A nanobody against an ArsR family regulator

A tyrosine stands out from a helix of our target, the only aromatic residue in a binding site of leucines, methionines and charged side chains. The protein is an ArsR family transcriptional regulator from Chloroflexota, and the binder is a nanobody. No binding measurements enter this story: every structure and every effect is a prediction.

The target: METKPLEIEIGLLHERICSALGDPTRILILYMLSEKGMFVNELSEALNIPQSSVSRHLRILRERNLVATERQGTAVLYTLPDKRIIVALDLMREILSSQLRQEAKITSAIHNQNSSEKKE

The starting nanobody: EVQLVESGGGLVQAGESLRLSCAASGSTRVLYRMGWYRQPPGKQREGVAAIYLGIVITYAESVKGRFAISKANAKNTVYLQMNSLRPEDTAVYYCKVSKGLNEYWGQGTQVTVSS

Predicted complex (target, then binder):
């Protein structure tokens, strides 16, 4: 049974892009690399996690082409080859921010109503 | 649009402390990076300290242990506490924030450290 081209595309989007974003540490790494390339030890120090954990996250990102590597002597510099991933993440954060603001407005209105009803 | 206002610069003697602040206003939701750069006289602008997503902090090697960056989340204000100042820290200090692909810079505040 043939898979339609759009089903293949969505499957690849999920596997390569969306699944990589399902980890808070990998999101933080992408944001940090958007400003400049960084080495594993720099990321490890900033994130306060072991270099082995950073290396595993970077391998996952690199296998999905979300980060790139440049050899510099005996060290490897990690870079963000396509900053559009940051634009996408920022849009998702804006959606979340709007939801949280709406929840806060509803909560404040309930508290103000309850406070007024208790004043007698 | 994001507008930045730096303050707290001035003239101090070596060994003294100074605290810079940068207040961000405008479309400040989902800023992902707030930080400080400096430009010493006759030299290129260099990074000093930054906060990513309010969680991860980075410092230039030359200021580690002496400078501390912090953020007041409710105010979208970032602070740079500069202790044990040296003449080499003399520079114009710039606040920078990042949102999406856009960068926003403050006008800069002069910090002068005399011996």

We number each chain sequentially, with no antibody scheme. That tyrosine is the target's Tyr31. At the start, the nanobody's CDR2 covers it and the neighboring Leu28 and Met32. CDR1 reaches from Tyr31 to the target's Arg93 and Glu94, while CDR3 lies by its Lys83, Val87 and Asp90. A script chooses mutations, always in the nanobody, and each design is compared with the best so far, which we call the template.

1. We begin with L31N and Y32F in CDR1, and S98T in CDR3. Leu31 makes a backbone hydrogen bond to the target's Arg93, Tyr32 rests on its Tyr31 and Ile86 and hydrogen-bonds to Ser34, and Ser98 grazes Glu35. The combination is predicted to be severely damaging. No reliable binding pose emerges, so we cannot single out a cause, and the template stands.

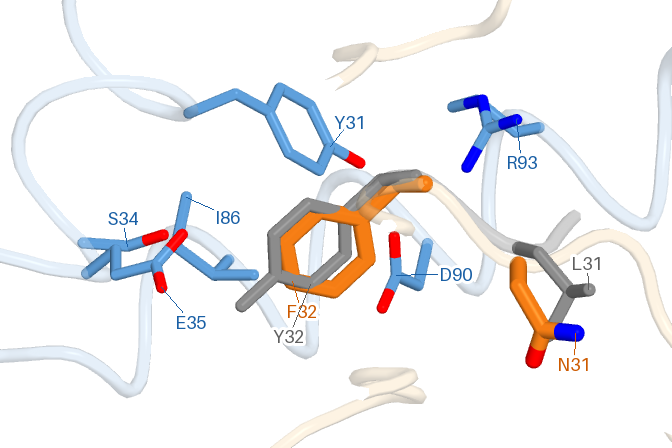
Y32F and L31N near the target's Tyr31, Ser34 and Arg93, with old side chains gray, new ones orange and target residues blue. Throughout, dashed lines are the polar contacts of just the one model drawn; only those that persist from model to model count as bonds in the text.

2. V56A shortens a CDR2 side chain that touches the target's Leu28, Met32, Ala46 and Leu47. This design comes out ahead in the prediction and becomes the template. Alanine keeps Met32 and Leu47, the nanobody's Ile55 picks up Leu28, and its Ile57 gains a backbone-to-backbone hydrogen bond with the target's Ala46. The smaller residue probably lets the loop settle closer.

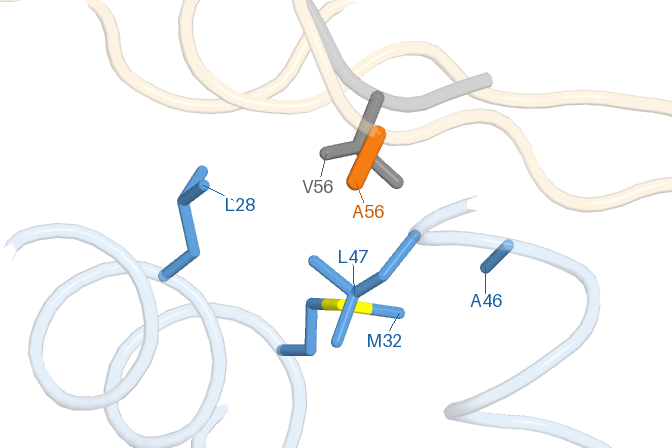
V56A among the target's Leu28, Met32, Ala46 and Leu47.

3. Next is R29W in CDR1. Arg29 forms a salt bridge with the target's Glu94, but also leans on its similarly charged Arg101. Predicted affinity is far lower. Tryptophan finds no lasting contact, and the nanobody's Val30 and Tyr32 lose packing, while its Leu31 and Arg33 gain some. The bulky ring may be rearranging the loop.

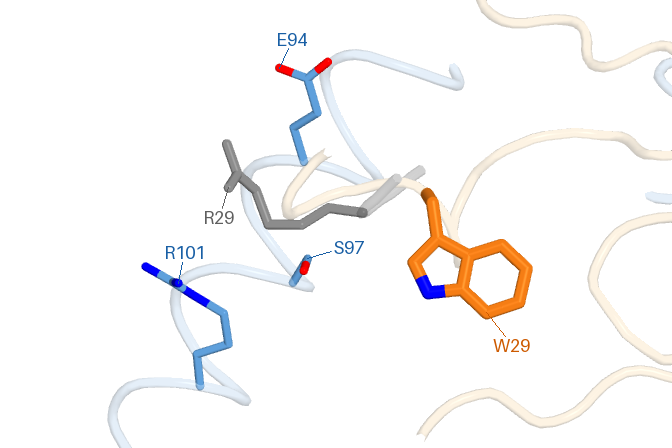
R29W beside the target's Glu94, Ser97 and Arg101.

4. Now we combine R29V, L31E and G100H. Arg29 contacts the target's Glu94 and Arg101, while Leu31 and, in CDR3, Gly100 make backbone hydrogen bonds to its Arg93 and Asp90, respectively. The calculation strongly disfavors this design. Both backbone bonds survive, and histidine adds contacts with the target's Val87, Leu91 and Glu94. But Val29 has no steady partner, and the nanobody's Val30 loses its hold on Arg93 and Glu94. A disturbed CDR1 may outweigh the gains, though the mutations cannot be separated.

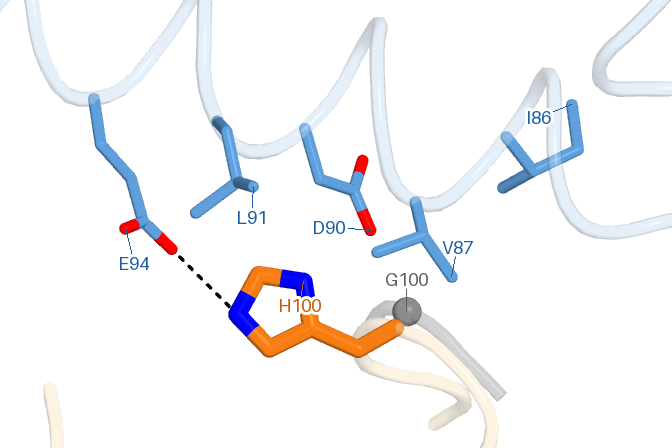
G100H beside the target's Val87, Asp90, Leu91 and Glu94.

5. Y32V, Y52H and L53F change three residues that touch the target's Tyr31. Tyr32 also bonds to its Ser34, and in CDR2, Tyr52 covers Met32 and Glu35 while Leu53 meets Leu28. The design falls far behind in the prediction, with no trustworthy pose. Reshaping so much of the surface around one ring plausibly spoils the fit.

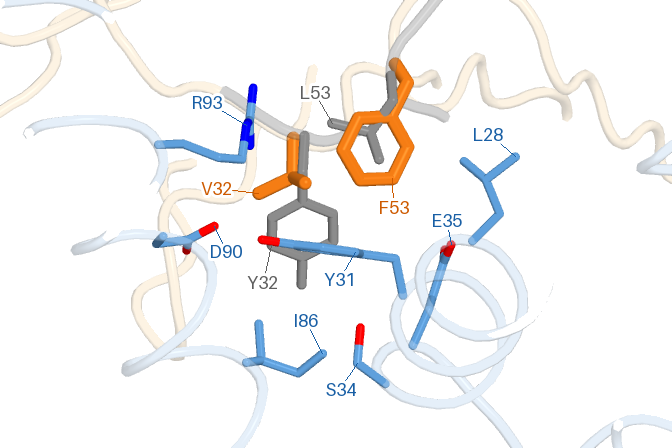
Y32V and L53F near the target's Leu28, Tyr31 and Ser34.

6. A56V comes paired with S98L. Ala56 sits against the target's Met32 and Leu47, and Ser98 only brushes its Glu35. Predicted affinity is lower. Leucine packs against Glu35 and valine regains Leu28 and Ala46, but the backbone bond from the nanobody's Ile57 disappears. This mirrors design 2, suggesting that valine holds the loop away, although S98L may contribute.

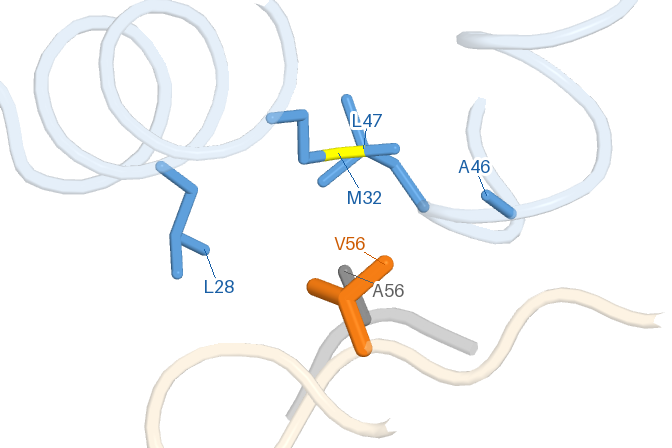
A56V among the target's Leu28, Met32, Ala46 and Leu47.

7. R29S replaces the arginine lying between the target's Glu94 and Arg101. The mutation is predicted to be tolerated, with no real gain, so the template stays. Serine hydrogen-bonds to Glu94 and no longer meets Arg101. Losing an attraction and a repulsion together may roughly balance, and the salt bridge looks dispensable.

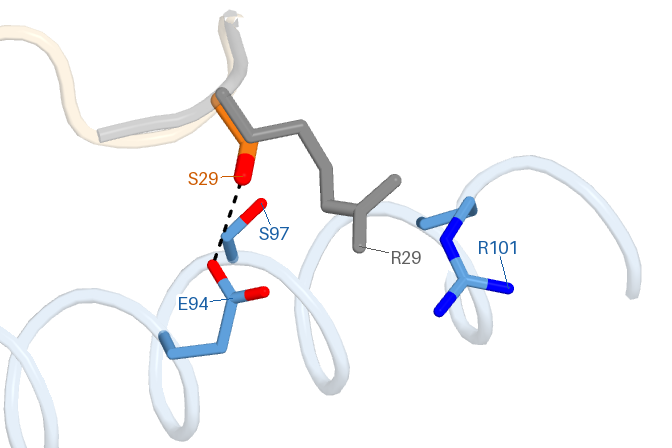
R29S beside the target's Glu94, Ser97 and Arg101.

8. G100I adds a side chain where glycine offers only a backbone bond to the target's Asp90. Predicted affinity is about unchanged. Isoleucine keeps that bond and packs against Val87 and Asp90, and the nanobody's Leu101 reaches the target's Ile86. Meanwhile Arg29 and Tyr32 in CDR1 lose their bonds to Glu94 and Ser34, perhaps cancelling the benefit. We keep the template.

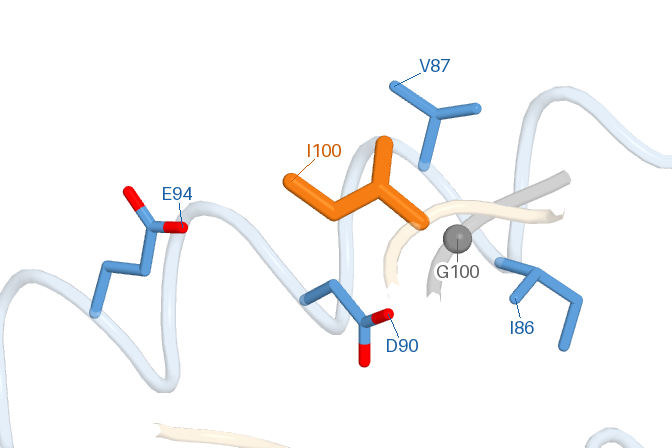
G100I beside the target's Ile86, Val87 and Asp90.

9. With Y32N we remove the ring that touches the target's Tyr31 and bonds to its Ser34. The design comes out level in the prediction and is not carried forward. Asparagine still touches Tyr31 and now hydrogen-bonds to the target's Asp90 and Arg93, while the nanobody loses Arg29's salt bridge and Val30's backbone bond. One set of polar contacts seems to substitute for another.

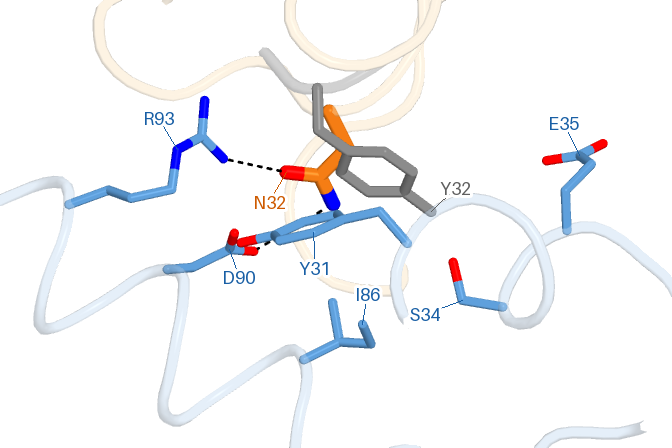
Y32N near the target's Tyr31, Ser34, Asp90 and Arg93.

10. R29Q and R33L exchange two CDR1 arginines, which form salt bridges with the target's Glu94 and Glu35, respectively. The pair is predicted to be very damaging. Glutamine hydrogen-bonds to the target's Arg101, and leucine merely packs against Glu35. Since Arg29 was replaceable in design 7, suspicion falls on putting a wholly nonpolar side chain against a carboxylate, but neither mutation is tested alone.

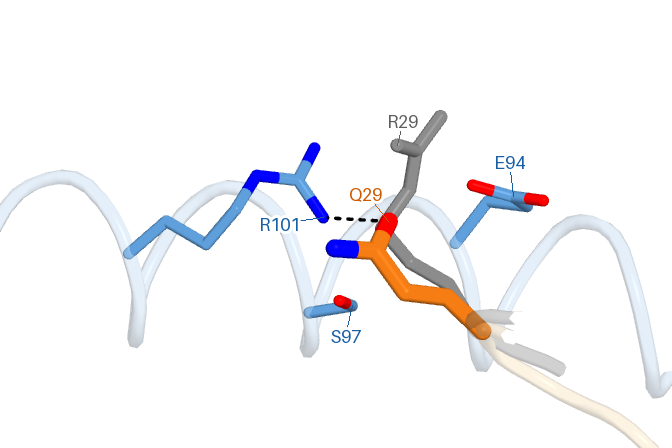
R29Q beside the target's Glu94, Ser97 and Arg101.

11. Here the mutations are L31F, Y32R and T58P. Leu31 bonds through its backbone to the target's Arg93, Tyr32 contacts Tyr31 and Ser34, and Thr58 in CDR2 skims Met32, Met38 and Ala46. Predicted affinity is much lower, and the complex cannot be placed with confidence. Proline might distort the backbone beside the nanobody's Ile57, but either CDR1 change could equally be responsible.

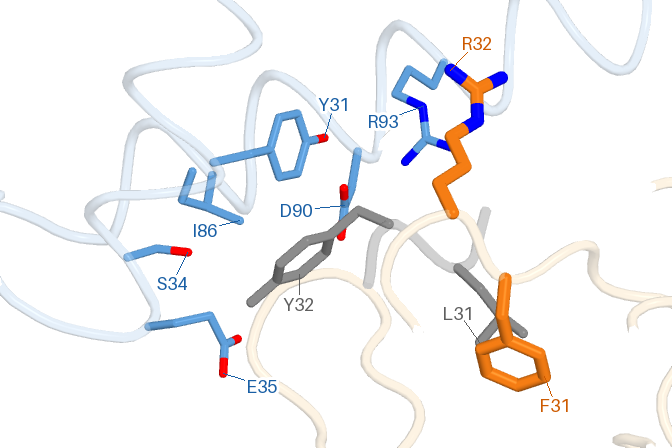
Y32R and L31F, overlaid on the template's pose, near the target's Tyr31, Ser34 and Arg93.

12. Y52W and G100R enlarge two residues. Tyr52 covers the target's Tyr31, Met32 and Glu35, and Gly100 bonds to its Asp90. Together they are predicted to be tolerated, without displacing the template. Tryptophan keeps the same partners, and arginine packs against Asp90 and Leu91 and forms a salt bridge with Glu94. The nanobody's Arg29 loses its own bridge to that glutamate, so this may be simply a handover.

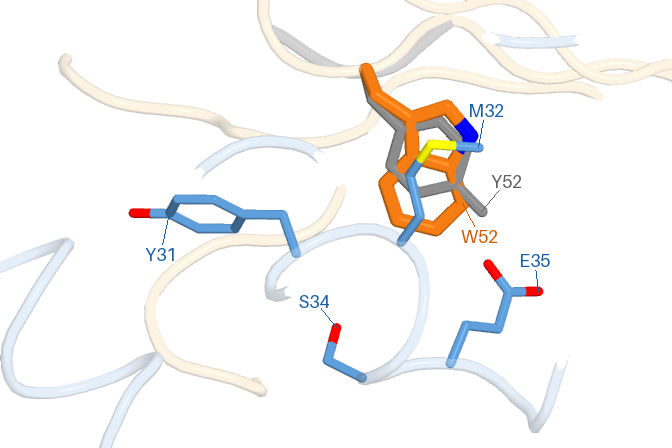
Y52W against the target's Tyr31, Met32 and Glu35.

13. Y32W and R33Y alter neighbors in CDR1. Tyr32 contacts the target's Tyr31 and Ser34, and Arg33 is salt-bridged to its Glu35. The pair is predicted to be advantageous, giving us a new template. Tryptophan spans the target's Tyr31, Glu35 and Ile86, tyrosine lies against Glu35, and the nanobody's Leu101 also reaches Ile86. Broader packing apparently outweighs the lost hydrogen bond and salt bridge, though the credit belongs to the two jointly.

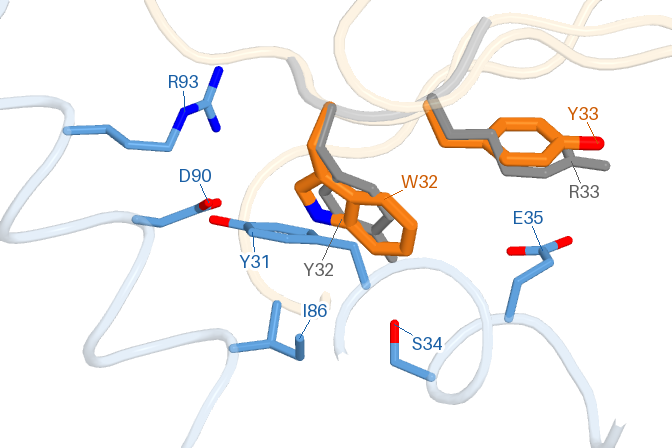
Y32W and R33Y near the target's Tyr31, Glu35 and Ile86.

14. L53R changes the CDR2 leucine that nestles among the target's Leu28, Tyr31 and Arg93. On its own, this mutation is heavily disfavored by the calculation, which finds no convincing pose. A likely reason is that it pushes a charge into a hydrophobic patch, close to another arginine.

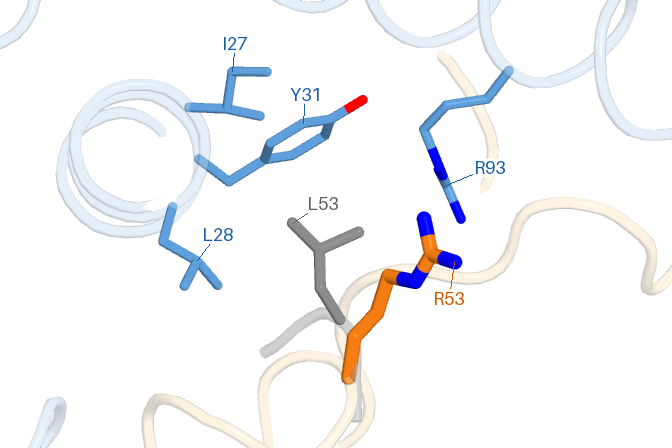
L53R, overlaid on the template's pose, among the target's Ile27, Leu28, Tyr31 and Arg93.

15. We turn to V30I, L53D and A56S. Val30 packs against the target's Arg93 and Glu94 and makes a backbone bond to Arg93. Leu53 touches Leu28, Tyr31 and Arg93, and Ala56 now touches Met32 and Ala46. The design comes out far behind in the prediction, without a dependable pose. A charge at position 53, this time negative, is a plausible cause, although serine could also suit its nonpolar surroundings poorly.

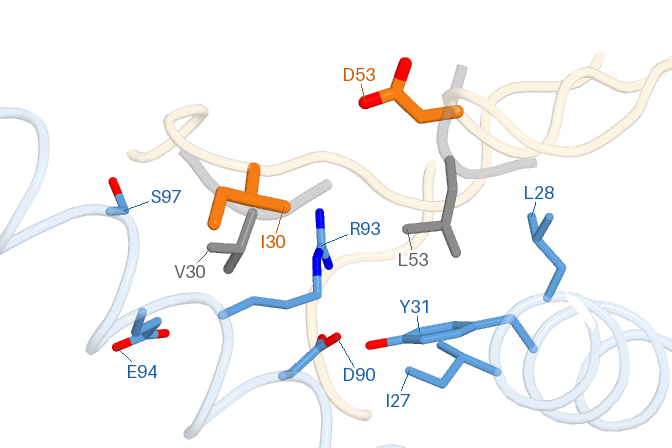
V30I and L53D, overlaid on the template's pose, near the target's Leu28, Tyr31, Arg93 and Glu94.

16. V30I by itself adds one carbon to the residue resting on the target's Arg93 and Glu94. Predicted affinity hardly moves, and the template is retained. Isoleucine preserves the backbone bond and packs against Asp90 and Arg93. That points toward the CDR2 mutations as the trouble in design 15.

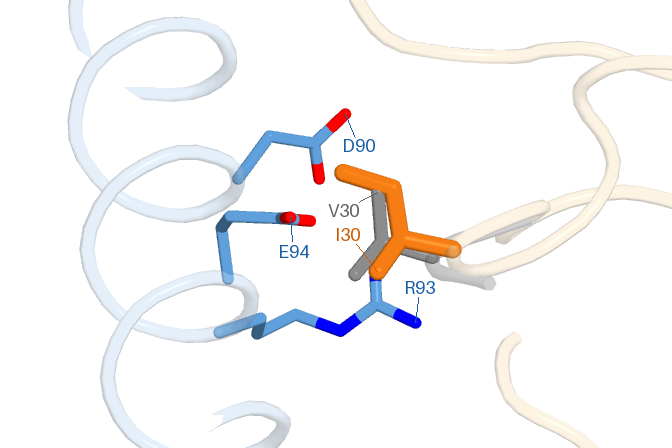
V30I beside the target's Asp90, Arg93 and Glu94.

17. This design joins R29S, V30I and G100Y. In the current template, Arg29 touches only the target's like-charged Arg101, Val30 holds Arg93 and Glu94, and Gly100 bonds to Asp90. Predicted affinity is higher, and this becomes the template. Tyrosine keeps the backbone bond, lies across the target's Val87, Asp90, Leu91 and Glu94, and hydrogen-bonds to Glu94. Isoleucine adds Asp90, and serine just grazes Ser97. The first two mutations were neutral singly, so tyrosine is the likeliest contributor, but it is never tested alone.

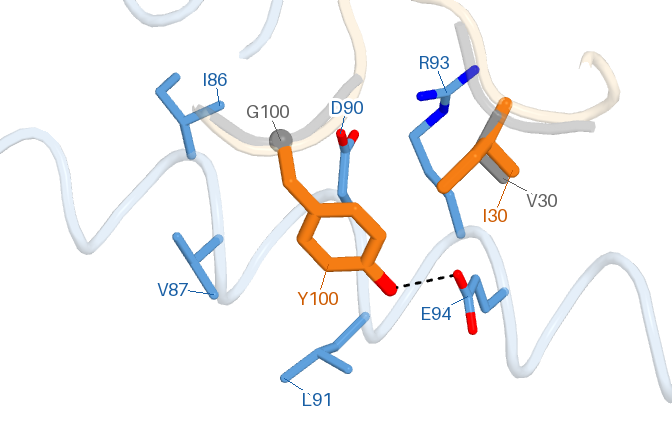
G100Y and V30I along the target's Val87, Asp90, Leu91, Arg93 and Glu94.

18. Y52R and L53S replace the CDR2 pair that covers the target's Leu28, Tyr31, Met32 and Glu35. The calculation disfavors them by a wide margin and yields no credible pose. Arginine might in principle pair with Glu35, but stripping two hydrophobic side chains from this patch probably costs much more.

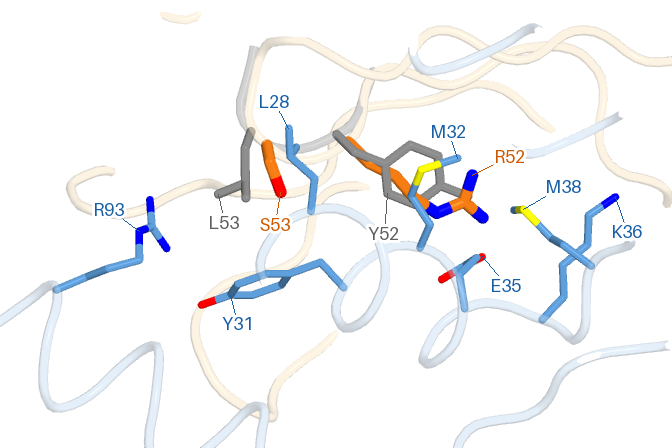
Y52R and L53S, overlaid on the template's pose, near the target's Leu28, Tyr31, Met32 and Glu35.

The best overall is design 17, which carries R29S, V30I, Y32W, R33Y, V56A and G100Y. Its interface is modelled with confidence, and it comes out far ahead of the starting nanobody in the prediction.

Its sequence: EVQLVESGGGLVQAGESLRLSCAASGSTSILWYMGWYRQPPGKQREGVAAIYLGIAITYAESVKGRFAISKANAKNTVYLQMNSLRPEDTAVYYCKVSKYLNEYWGQGTQVTVSS

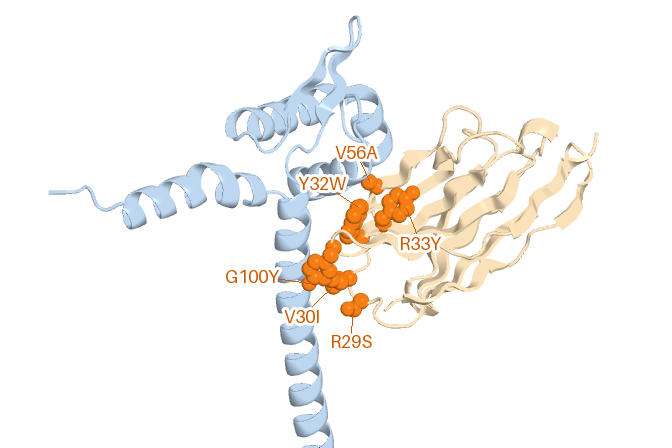
The final complex, with the target pale blue, the nanobody pale orange and side chains that differ from the start as orange spheres.

So what does this target want? Around its Leu28, Tyr31 and Met32, the predictions favor hydrophobic cover: an aromatic residue at nanobody position 52, leucine at 53, and the Trp32 and Tyr33 pair extending toward the target's Ile86 and Glu35. At position 56 they favor alanine over valine, apparently so that the backbone of Ile57 can reach the target's Ala46.

Along the target's helix from Lys83 to Glu94, they favor keeping the backbone bonds from nanobody positions 30 and 100, with valine or isoleucine at 30 and probably tyrosine at 100. The nanobody's Leu101 packs here too. Its Lys64 and Lys96 form salt bridges with the target's Glu45 and Glu35, though none of these three is ever mutated.

What the predictions disfavor is tryptophan at position 29, where serine suffices, and replacing Leu53, above all with a charge. Every design that alters the nanobody's Leu31 is also disfavored, but always alongside other mutations. Overall, the calculation favors close packing with intact backbone hydrogen bonds, even at the price of the CDR1 salt bridges.